# Substitutions in a minibinder against a putative [Fe] hydrogenase subunit

The target is the electron-transfer subunit of a putative bacterial [Fe] hydrogenase, or possibly one domain of it: MCTSCTSCVKFKDLEEFIKKQDNKEAALIAVLHKAQELYGYLSEEVQDFVARKLEVPKSKVYGVVSFYSYFTTEPKGKYVISVCTGTACFVRGANDVLSEFKEKLGIKEGETTEDGLFTLDVLRCVGACSIAPVVLVNDEVYGYFNKSQVKTVLDEFKERK

The starting design is an 88-residue minibinder: HLRRIIRRRLERAYEILRELLRSNERQRRFIRRLFRRIRRAERRDLQRVTNEAMMEFYDFSRRNNVSPEVRRIFFRTLFRVLERIANQ

Co-folded model of the target and the binder:
């Protein structure tokens, strides 16, 4: 009975993906990966659906989700700010940059602001050490980044919507 | 074409993983065995064998001190393989 349930519509593509799996018990990780691509993060509702359809315990689903750092159970913000903390960036003050982002956003690394606009993240090897410190905002690269630029960058992206 | 792409991805990933695990022969041998199983699988079995390898690696990793970096590379490699299979 799917005519009165939005979850039936929401999970149609995921259920079709599950039906294509030859061994549903073995496919748990692949199904969770697909689910995260479809929904952005693995909410409790998504995890419950996966556990039910694959007939595996919810604790096993959570165990896999917790084991692989690729998986997230929290929605990411519209803009993901990534501060490089590799050795070259560390020498050039990346920790000061990271601290300023934490202060201005009021969150820790891995967290998202309450308005859903920013997620703060940390990266190590970004491959752009010659322009350290490096900060990424989604796919935009900012080099030679110092803490005085934090407010300007945040204000810029707040205006974009 | 598909098997050649998969072979190349697994070989490149193993070269990185072998270096990261140069002092851990047990983990290197386990990962190599899983990759070999995928490379040898018939086309019809590729999805199943790859899914099974991912779950075997998860179980192995819980019992062993497999580093987060090794886990990330392994997982990403095999999911790329599954994506390639699905897009064929």
């Amino acid at each position: 009975m799917c005519t009165s349930c939005t979850s039936c519509v929401k999970f149609k593509d995921l259920e079709e993906f599950i039906k294509k799996q030859d061994n549903k018990e073995a496919a748990l990780i692949a199904v969770l990966h697909k689910a995260q691509e479809l929904y952005g993060y693995l909410s409790e509702e998504v995890q419950d659906f996966v556990a039910r359809k694959l007939e595996v315990p919810k604790s096993k689903v959570y165990g896999v989700v917790s084991f692989y750092s690729y998986f997230t159970t929290e929605p990411k913000g519209k803009y993901v700010i990534s501060v490089c903390t590799g050795t070259a960036c560390f020498v050039r003050g990346a920790n000061d940059v990271l601290s300023e982002f934490k202060e201005k956003l009021g969150i820790k690394e891995g967290e998202t602001t309450e308005d859903g606009l920013f997620t703060l993240d940390v990266l190590r090897c970004v491959g752009a050490c010659s322009i350290a410190p490096v900060v990424l905002v989604n796919d935009e690269v900012y080099g030679y980044f110092n803490k005085s630029q934090v407010k300007t960058v945040l204000d810029e992206f707040k205006e974009r919507k | 074409h598909l098997r050649r792409i998969i072979r190349r991805r697994l070989e490149r990933a193993y070269e990185i993983l072998r270096e990261l695990l140069r002092s851990n022969e047990r983990q290197r041998r386990f990962i190599r065995r899983l990759f070999r199983r995928i490379r040898r699988a018939e086309r019809r079995d590729l999805q199943r064998v790859t899914n099974e390898a991912m779950m075997e690696f998860y179980d192995f990793s819980r019992r062993n001190n497999v580093s987060p970096e090794v886990r990330r590379i392994f997982f990403r490699t095999l999911f790329r393989v599954l994506e390639r299979i699905a897009n064929q």

The site centres on a nonpolar patch formed by the target's helical Ala26, Ile29, Val64 and Phe67 and the loop residue Tyr68. Target Gln21 and Asp22 form a polar edge, and His33 lies on another flank. The binder meets this surface with its third and fourth helices. All structures and effects on binding described here are computed rather than measured. Each mutant is made from, and compared with, the best design so far, called the incumbent.

## Glutamate in place of Met55

With glutamate in place of Met55, predicted affinity decreases sharply. The methionine, on helix 3, rests against target Ala26 and Ile29, whereas the mutant cannot be placed reliably on the target. Burying a carboxylate against these nonpolar side chains probably costs too much in lost hydration.

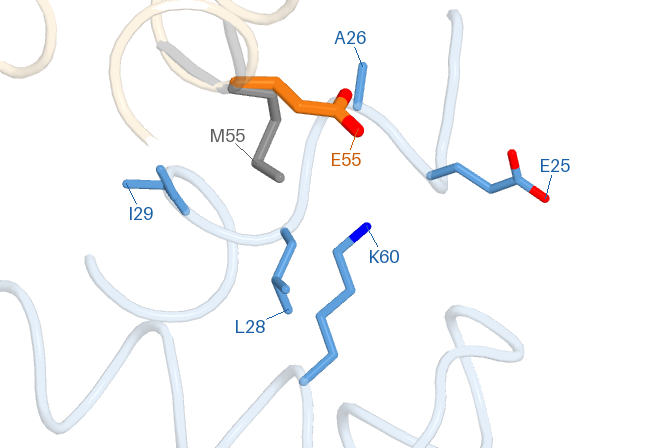
Glutamate (orange) in place of binder Met55 (gray), overlaid on the earlier pose near target Ala26, Leu28 and Ile29 (blue). These views use one predicted model apiece and draw its polar contacts as dashes; the text follows the consensus of the predictions, so the two can differ.

## Leucine, lysine and arginine in place of Gln47, Met55 and Phe79

This triple mutant underperforms in silico, and its binding mode is uncertain. In the incumbent, Gln47 hydrogen-bonds to the backbone of target Asp22, and Phe79 lies against target His33. Leucine's side chain cannot form that bond, and the other substitutions put charges at hydrophobic positions, so any of them could be responsible.

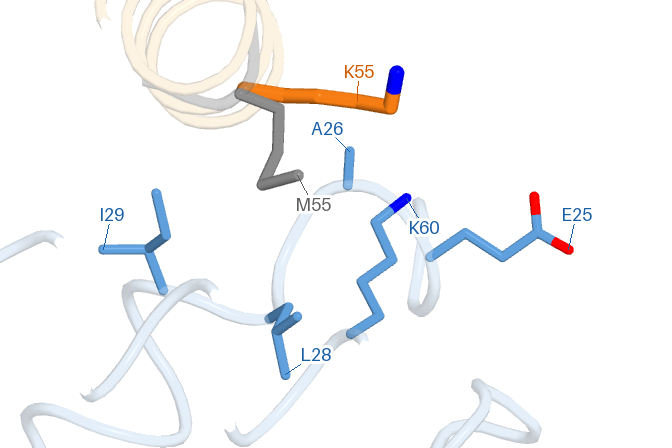
Lysine in place of Met55, overlaid on the earlier pose near target Ala26 and Ile29.

## Phenylalanine in place of Gln47

Phenylalanine in place of Gln47 gives a large predicted loss, with no dependable pose. The glutamine, on helix 3, sits against target Gln21 while bonding to the Asp22 backbone. An aromatic ring may be a poor substitute at this polar edge.

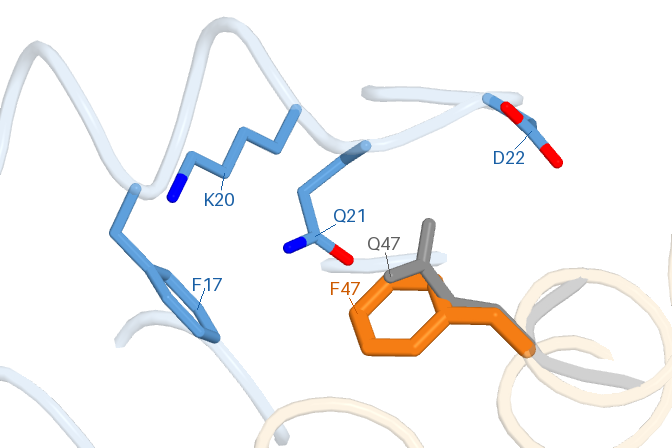
Phenylalanine in place of Gln47, overlaid on the earlier pose beside target Gln21 and Asp22.

## Leucine in place of Arg48

Leucine in place of Arg48 leaves predicted affinity essentially unchanged. Both side chains only graze target Asp22 and Asn23 from helix 3, so the positive charge appears to contribute little. The starting design remains the incumbent.

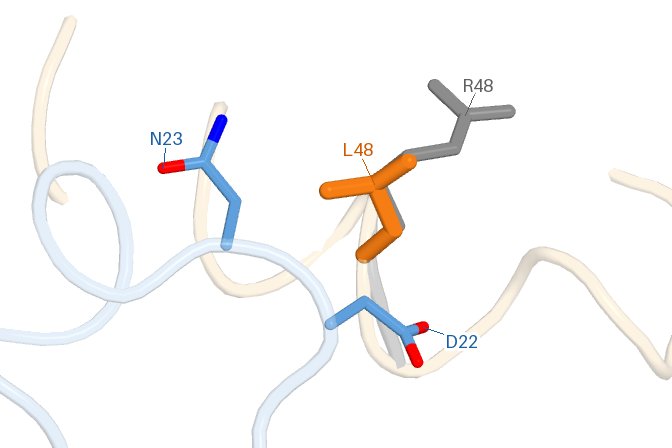
Leucine in place of Arg48 near target Asp22 and Asn23, with the old binder overlaid on the new pose.

## Lysine in place of Arg71

The modelled interface improves greatly with lysine in place of Arg71, on helix 4. Arginine simply lies against target Phe67; lysine keeps that contact and adds a hydrogen bond to the same residue's backbone. The pose shifts, and binder Phe75 also reaches Phe67. Since the charge is conserved, the likely explanation is geometric: a compact amino group may reach the backbone carbonyl more readily than a broad guanidinium. This mutant becomes the incumbent.

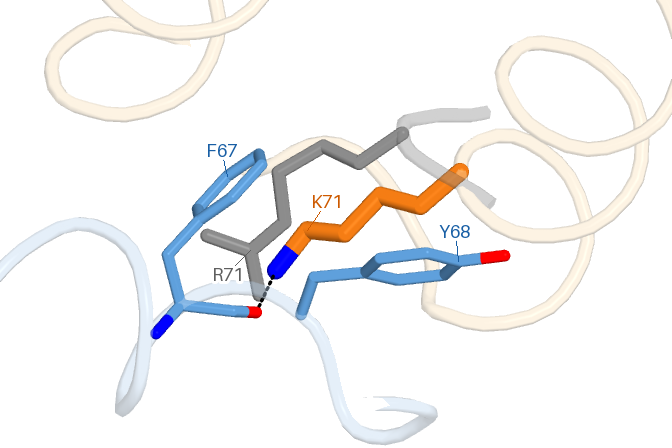
Lysine in place of Arg71 beside target Phe67 and Tyr68.

## Glutamine in place of Met54

For glutamine in place of Met54, the predicted effect is strongly negative. From helix 3, methionine covers target Ile29 and Ala30, but glutamine retains only Ile29. Binder Phe75 trades target Phe67 for His33, Tyr70 and Phe71, and binder Phe79 leaves Ile29. A polar amide seems to unsettle the surrounding hydrophobic packing despite its similar size.

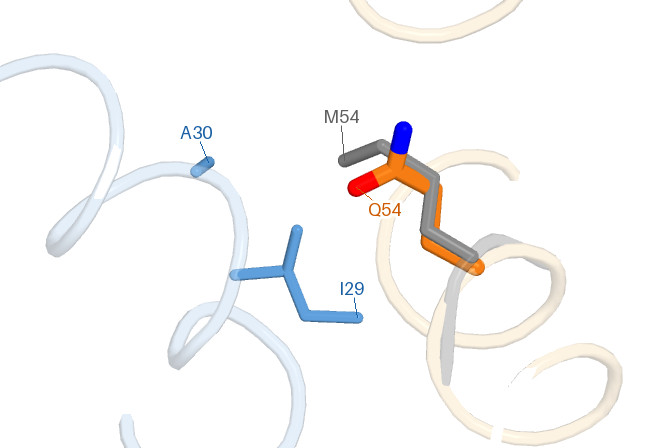
Glutamine in place of Met54 beside target Ile29 and Ala30.

## Glutamine in place of Met55

Glutamine in place of Met55 underperforms by a wide margin in silico, and no credible pose emerges. Because this side chain is neutral, charge alone is unlikely to explain the earlier glutamate result. Target Ala26 and Ile29 appear to need a nonpolar partner.

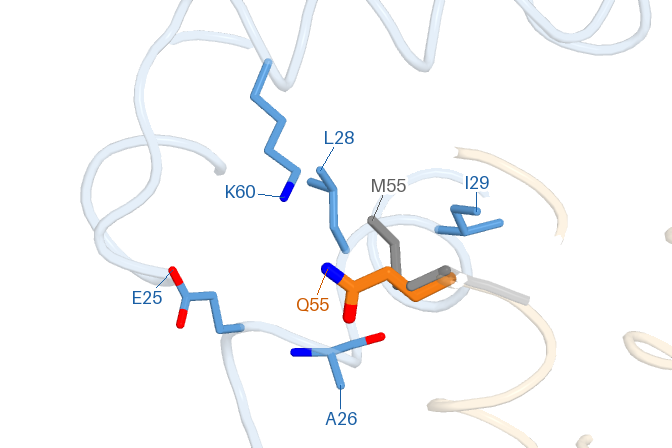
Glutamine in place of Met55, overlaid on the earlier pose near target Ala26 and Ile29.

## Leucine, glutamine and arginine in place of Ile16, Met55 and Lys71

Together, these substitutions bring a large predicted loss and leave the pose unresolved. Ile16, on helix 1, has no stable contact with the target, while the other positions hold the methionine packing and lysine hydrogen bond described above. Gln55 alone produces a loss of this order, so little can be inferred about its companions.

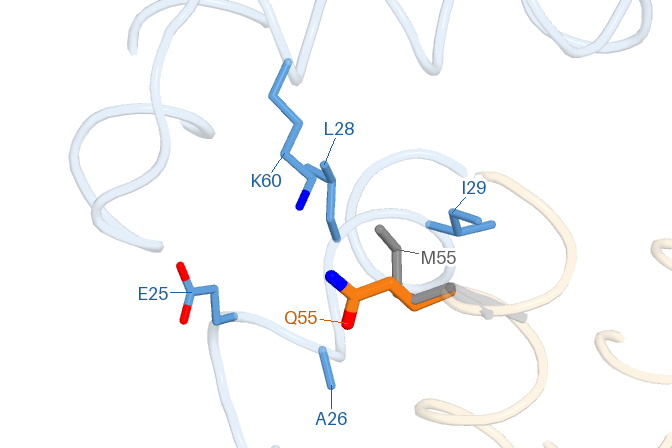
Glutamine in place of Met55 in the triple mutant, overlaid on the earlier pose near target Ala26 and Ile29.

## Serine in place of Phe79

Predicted affinity decreases steeply with serine in place of Phe79. In the incumbent, this helix 4 ring spans target Ile29 and His33; the mutant has no well-defined binding mode. Serine is presumably too small and polar to cover that surface.

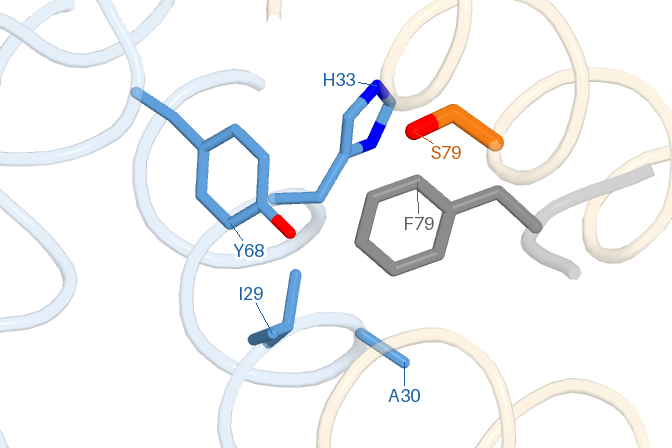
Serine in place of Phe79 near target Ile29, His33 and Tyr68.

## Leucine, glutamate and asparagine in place of Ile16, Pro68 and Leu82

This combination yields a predicted gain. On helix 4, Pro68 has no steady partner, whereas Glu68 hydrogen-bonds to target Ser69, and binder Lys71 now also contacts target Tyr68. Position 16 stays off the interface, and position 82 only brushes target Ala30 before and after. The new bond is a plausible cause, but no single mutant isolates it. All three substitutions pass into the new incumbent.

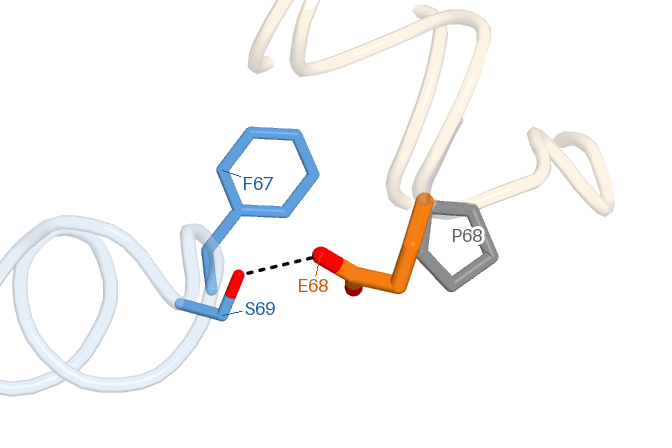
Glutamate in place of Pro68 near target Phe67 and Ser69, with the old binder overlaid on the new pose.

## Glutamate, glutamine and alanine in place of Gln47, Met54 and Glu69

The modelled interface deteriorates severely in this mutant. Glu47 loses the bond to target Asp22 and scarcely reaches Gln21, while Gln54 again gives up target Ala30. In the shifted pose, Ala69 forms a backbone hydrogen bond with target Val126, but binder Phe75 leaves target Phe67 and Phe79 leaves Ile29. The resemblance to the single Gln54 mutant makes that substitution the main suspect.

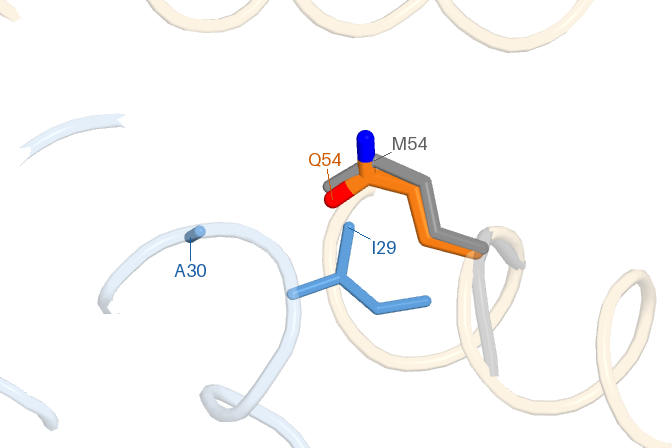
Glutamine in place of Met54 near target Ile29 and Ala30, with the old binder overlaid on the new pose.

## Glutamate, arginine and glutamate in place of Ser67, Lys71 and Arg72

The predicted effect of these three substitutions is negative. Binder position 67, in a loop, remains without a steady contact, and position 72 stays marginal to target Tyr68. Arg71 still touches target Phe67 but loses the backbone bond and Tyr68, and binder Phe75 slips off Phe67. The contacts point towards position 71, without proving it responsible.

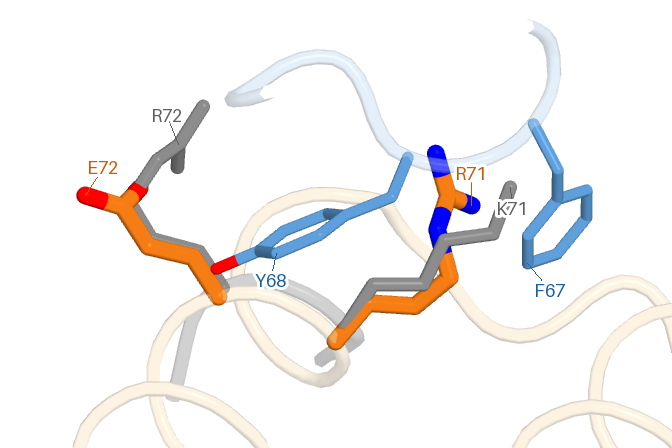
Arginine and glutamate in place of Lys71 and Arg72 beside target Phe67 and Tyr68.

## Phenylalanine, leucine and methionine in place of Gln47, Glu52 and Tyr58

With these helix 3 substitutions, predicted affinity decreases. Phe47 lies along target Lys20, Gln21 and Asp22 without a hydrogen bond, and Leu52 settles against target Ala26. Met58 keeps the tyrosine's contacts with target Val64 and Phe67 but exchanges Gly63 for Ile29. The pose shifts, separating binder Met55 from target Leu28 and Phe79 from Ile29. The added packing does not seem to repay these losses, although individual effects cannot be separated.

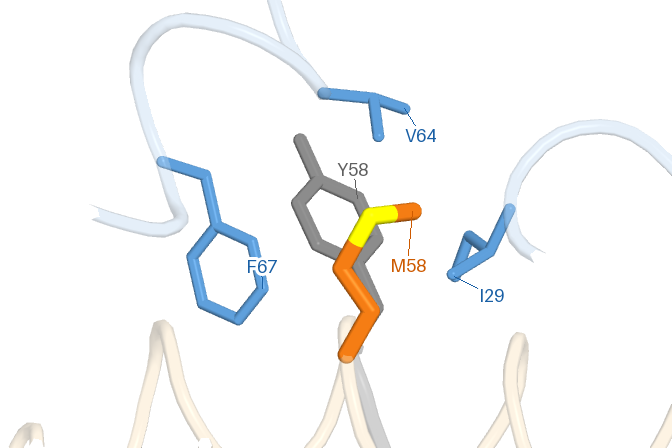
Methionine in place of Tyr58 near target Ile29, Val64 and Phe67, with the old binder overlaid on the new pose.

## Methionine, arginine and isoleucine in place of Glu52, Glu68 and Phe75

A large predicted loss follows from this set, which has no reliable pose. In the incumbent, Glu52 is peripheral, Glu68 bonds to target Ser69, and Phe75 bridges target Ile29, Phe67 and Tyr68. Losing that ring or reversing the charge at binder position 68 could each be responsible.

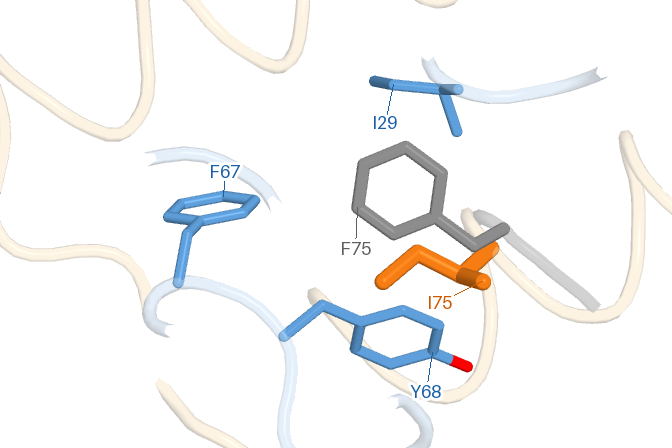
Isoleucine in place of Phe75, overlaid on the earlier pose near target Ile29, Phe67 and Tyr68.

## Glutamate in place of Arg72

Glutamate in place of Arg72 is about neutral in silico and is not retained. Either residue makes only glancing contact with target Tyr68 from helix 4, which probably explains why a charge reversal is tolerated.

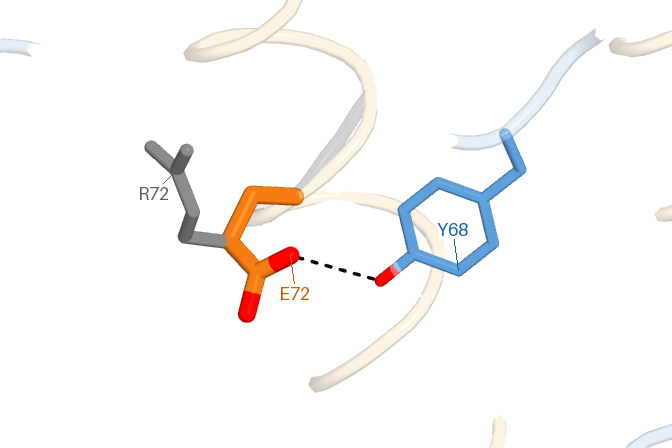
Glutamate in place of Arg72 near target Tyr68, with the old binder overlaid on the new pose.

## Arginine in place of Lys71

With arginine alone in place of Lys71, the modelled interface deteriorates sharply. The bond to the target's Phe67 backbone and the contact with its Tyr68 disappear, and binder Phe75 loses Phe67. This mirrors the earlier gain and supports a specific preference for lysine. The contacts do not explain why the loss is milder when Glu67 and Glu72 accompany it.

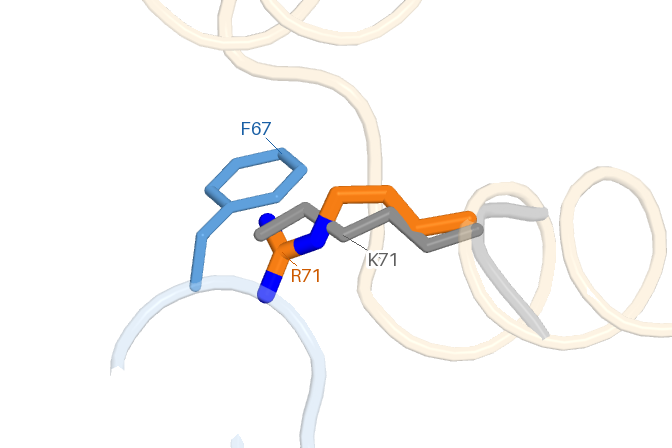
Arginine in place of Lys71 beside target Phe67, with the old binder overlaid on the new pose.

## Glutamate in place of Gln47

Predicted affinity holds roughly steady with glutamate in place of Gln47, and the incumbent stands. A hydrogen bond to target Gln21 replaces the one to the Asp22 backbone, and binder Glu52 gains a bond to target Asn23. This edge appears to accept alternative polar arrangements, which further implicates Gln54 in the earlier triple mutant containing Glu47.

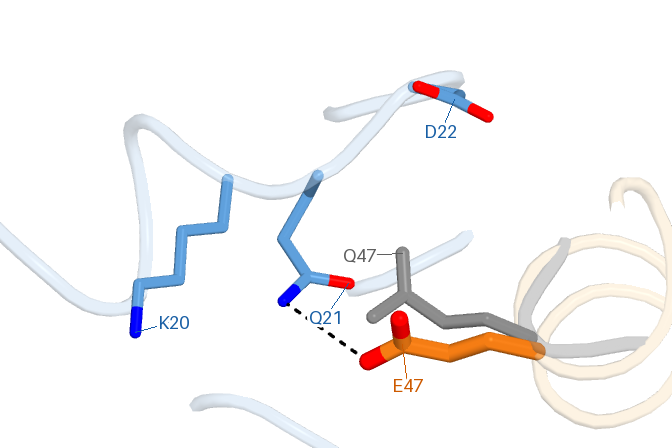
Glutamate in place of Gln47 beside target Lys20, Gln21 and Asp22.

## What the target wants from a binder

The best design carries Leu16, Glu68, Lys71 and Asn82. It far outperforms the starting design in silico, and its interface is predicted with confidence: HLRRIIRRRLERAYELLRELLRSNERQRRFIRRLFRRIRRAERRDLQRVTNEAMMEFYDFSRRNNVSEEVKRIFFRTLFRVNERIANQ

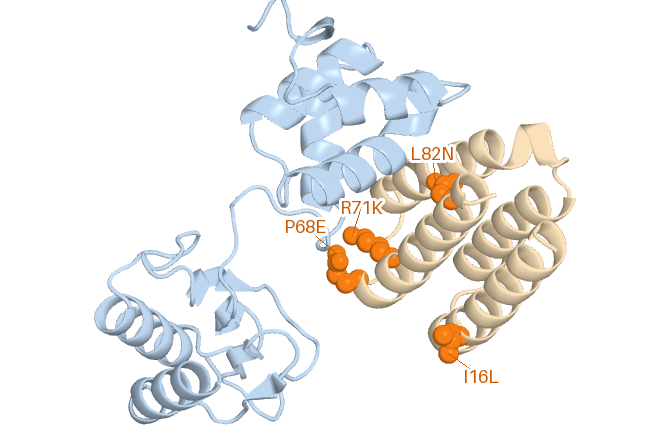
The final complex, with the target pale blue, the binder pale orange and side chains that differ from the start as orange spheres.

The predictions favor a hydrophobic core around target Ile29, supplied by binder Met54, Met55 and Phe79, where every polar replacement tested alone brings a large loss. Binder Tyr58 and Phe75 extend the packing to target Phe67, although the case for keeping these rings rests on combined substitutions.

At the margins, the predictions favor well-placed hydrogen bonds. The clearest preference is for lysine over arginine at binder position 71, reaching the target's Phe67 backbone. Glu68 opposite target Ser69 may help, and position 47 accepts glutamine or glutamate but fares poorly with phenylalanine. Positions 48 and 72 tolerate the changes tried. The main things to avoid, on this computed evidence, are polar or charged side chains in the core and substitutions that sacrifice the lysine's backbone bond.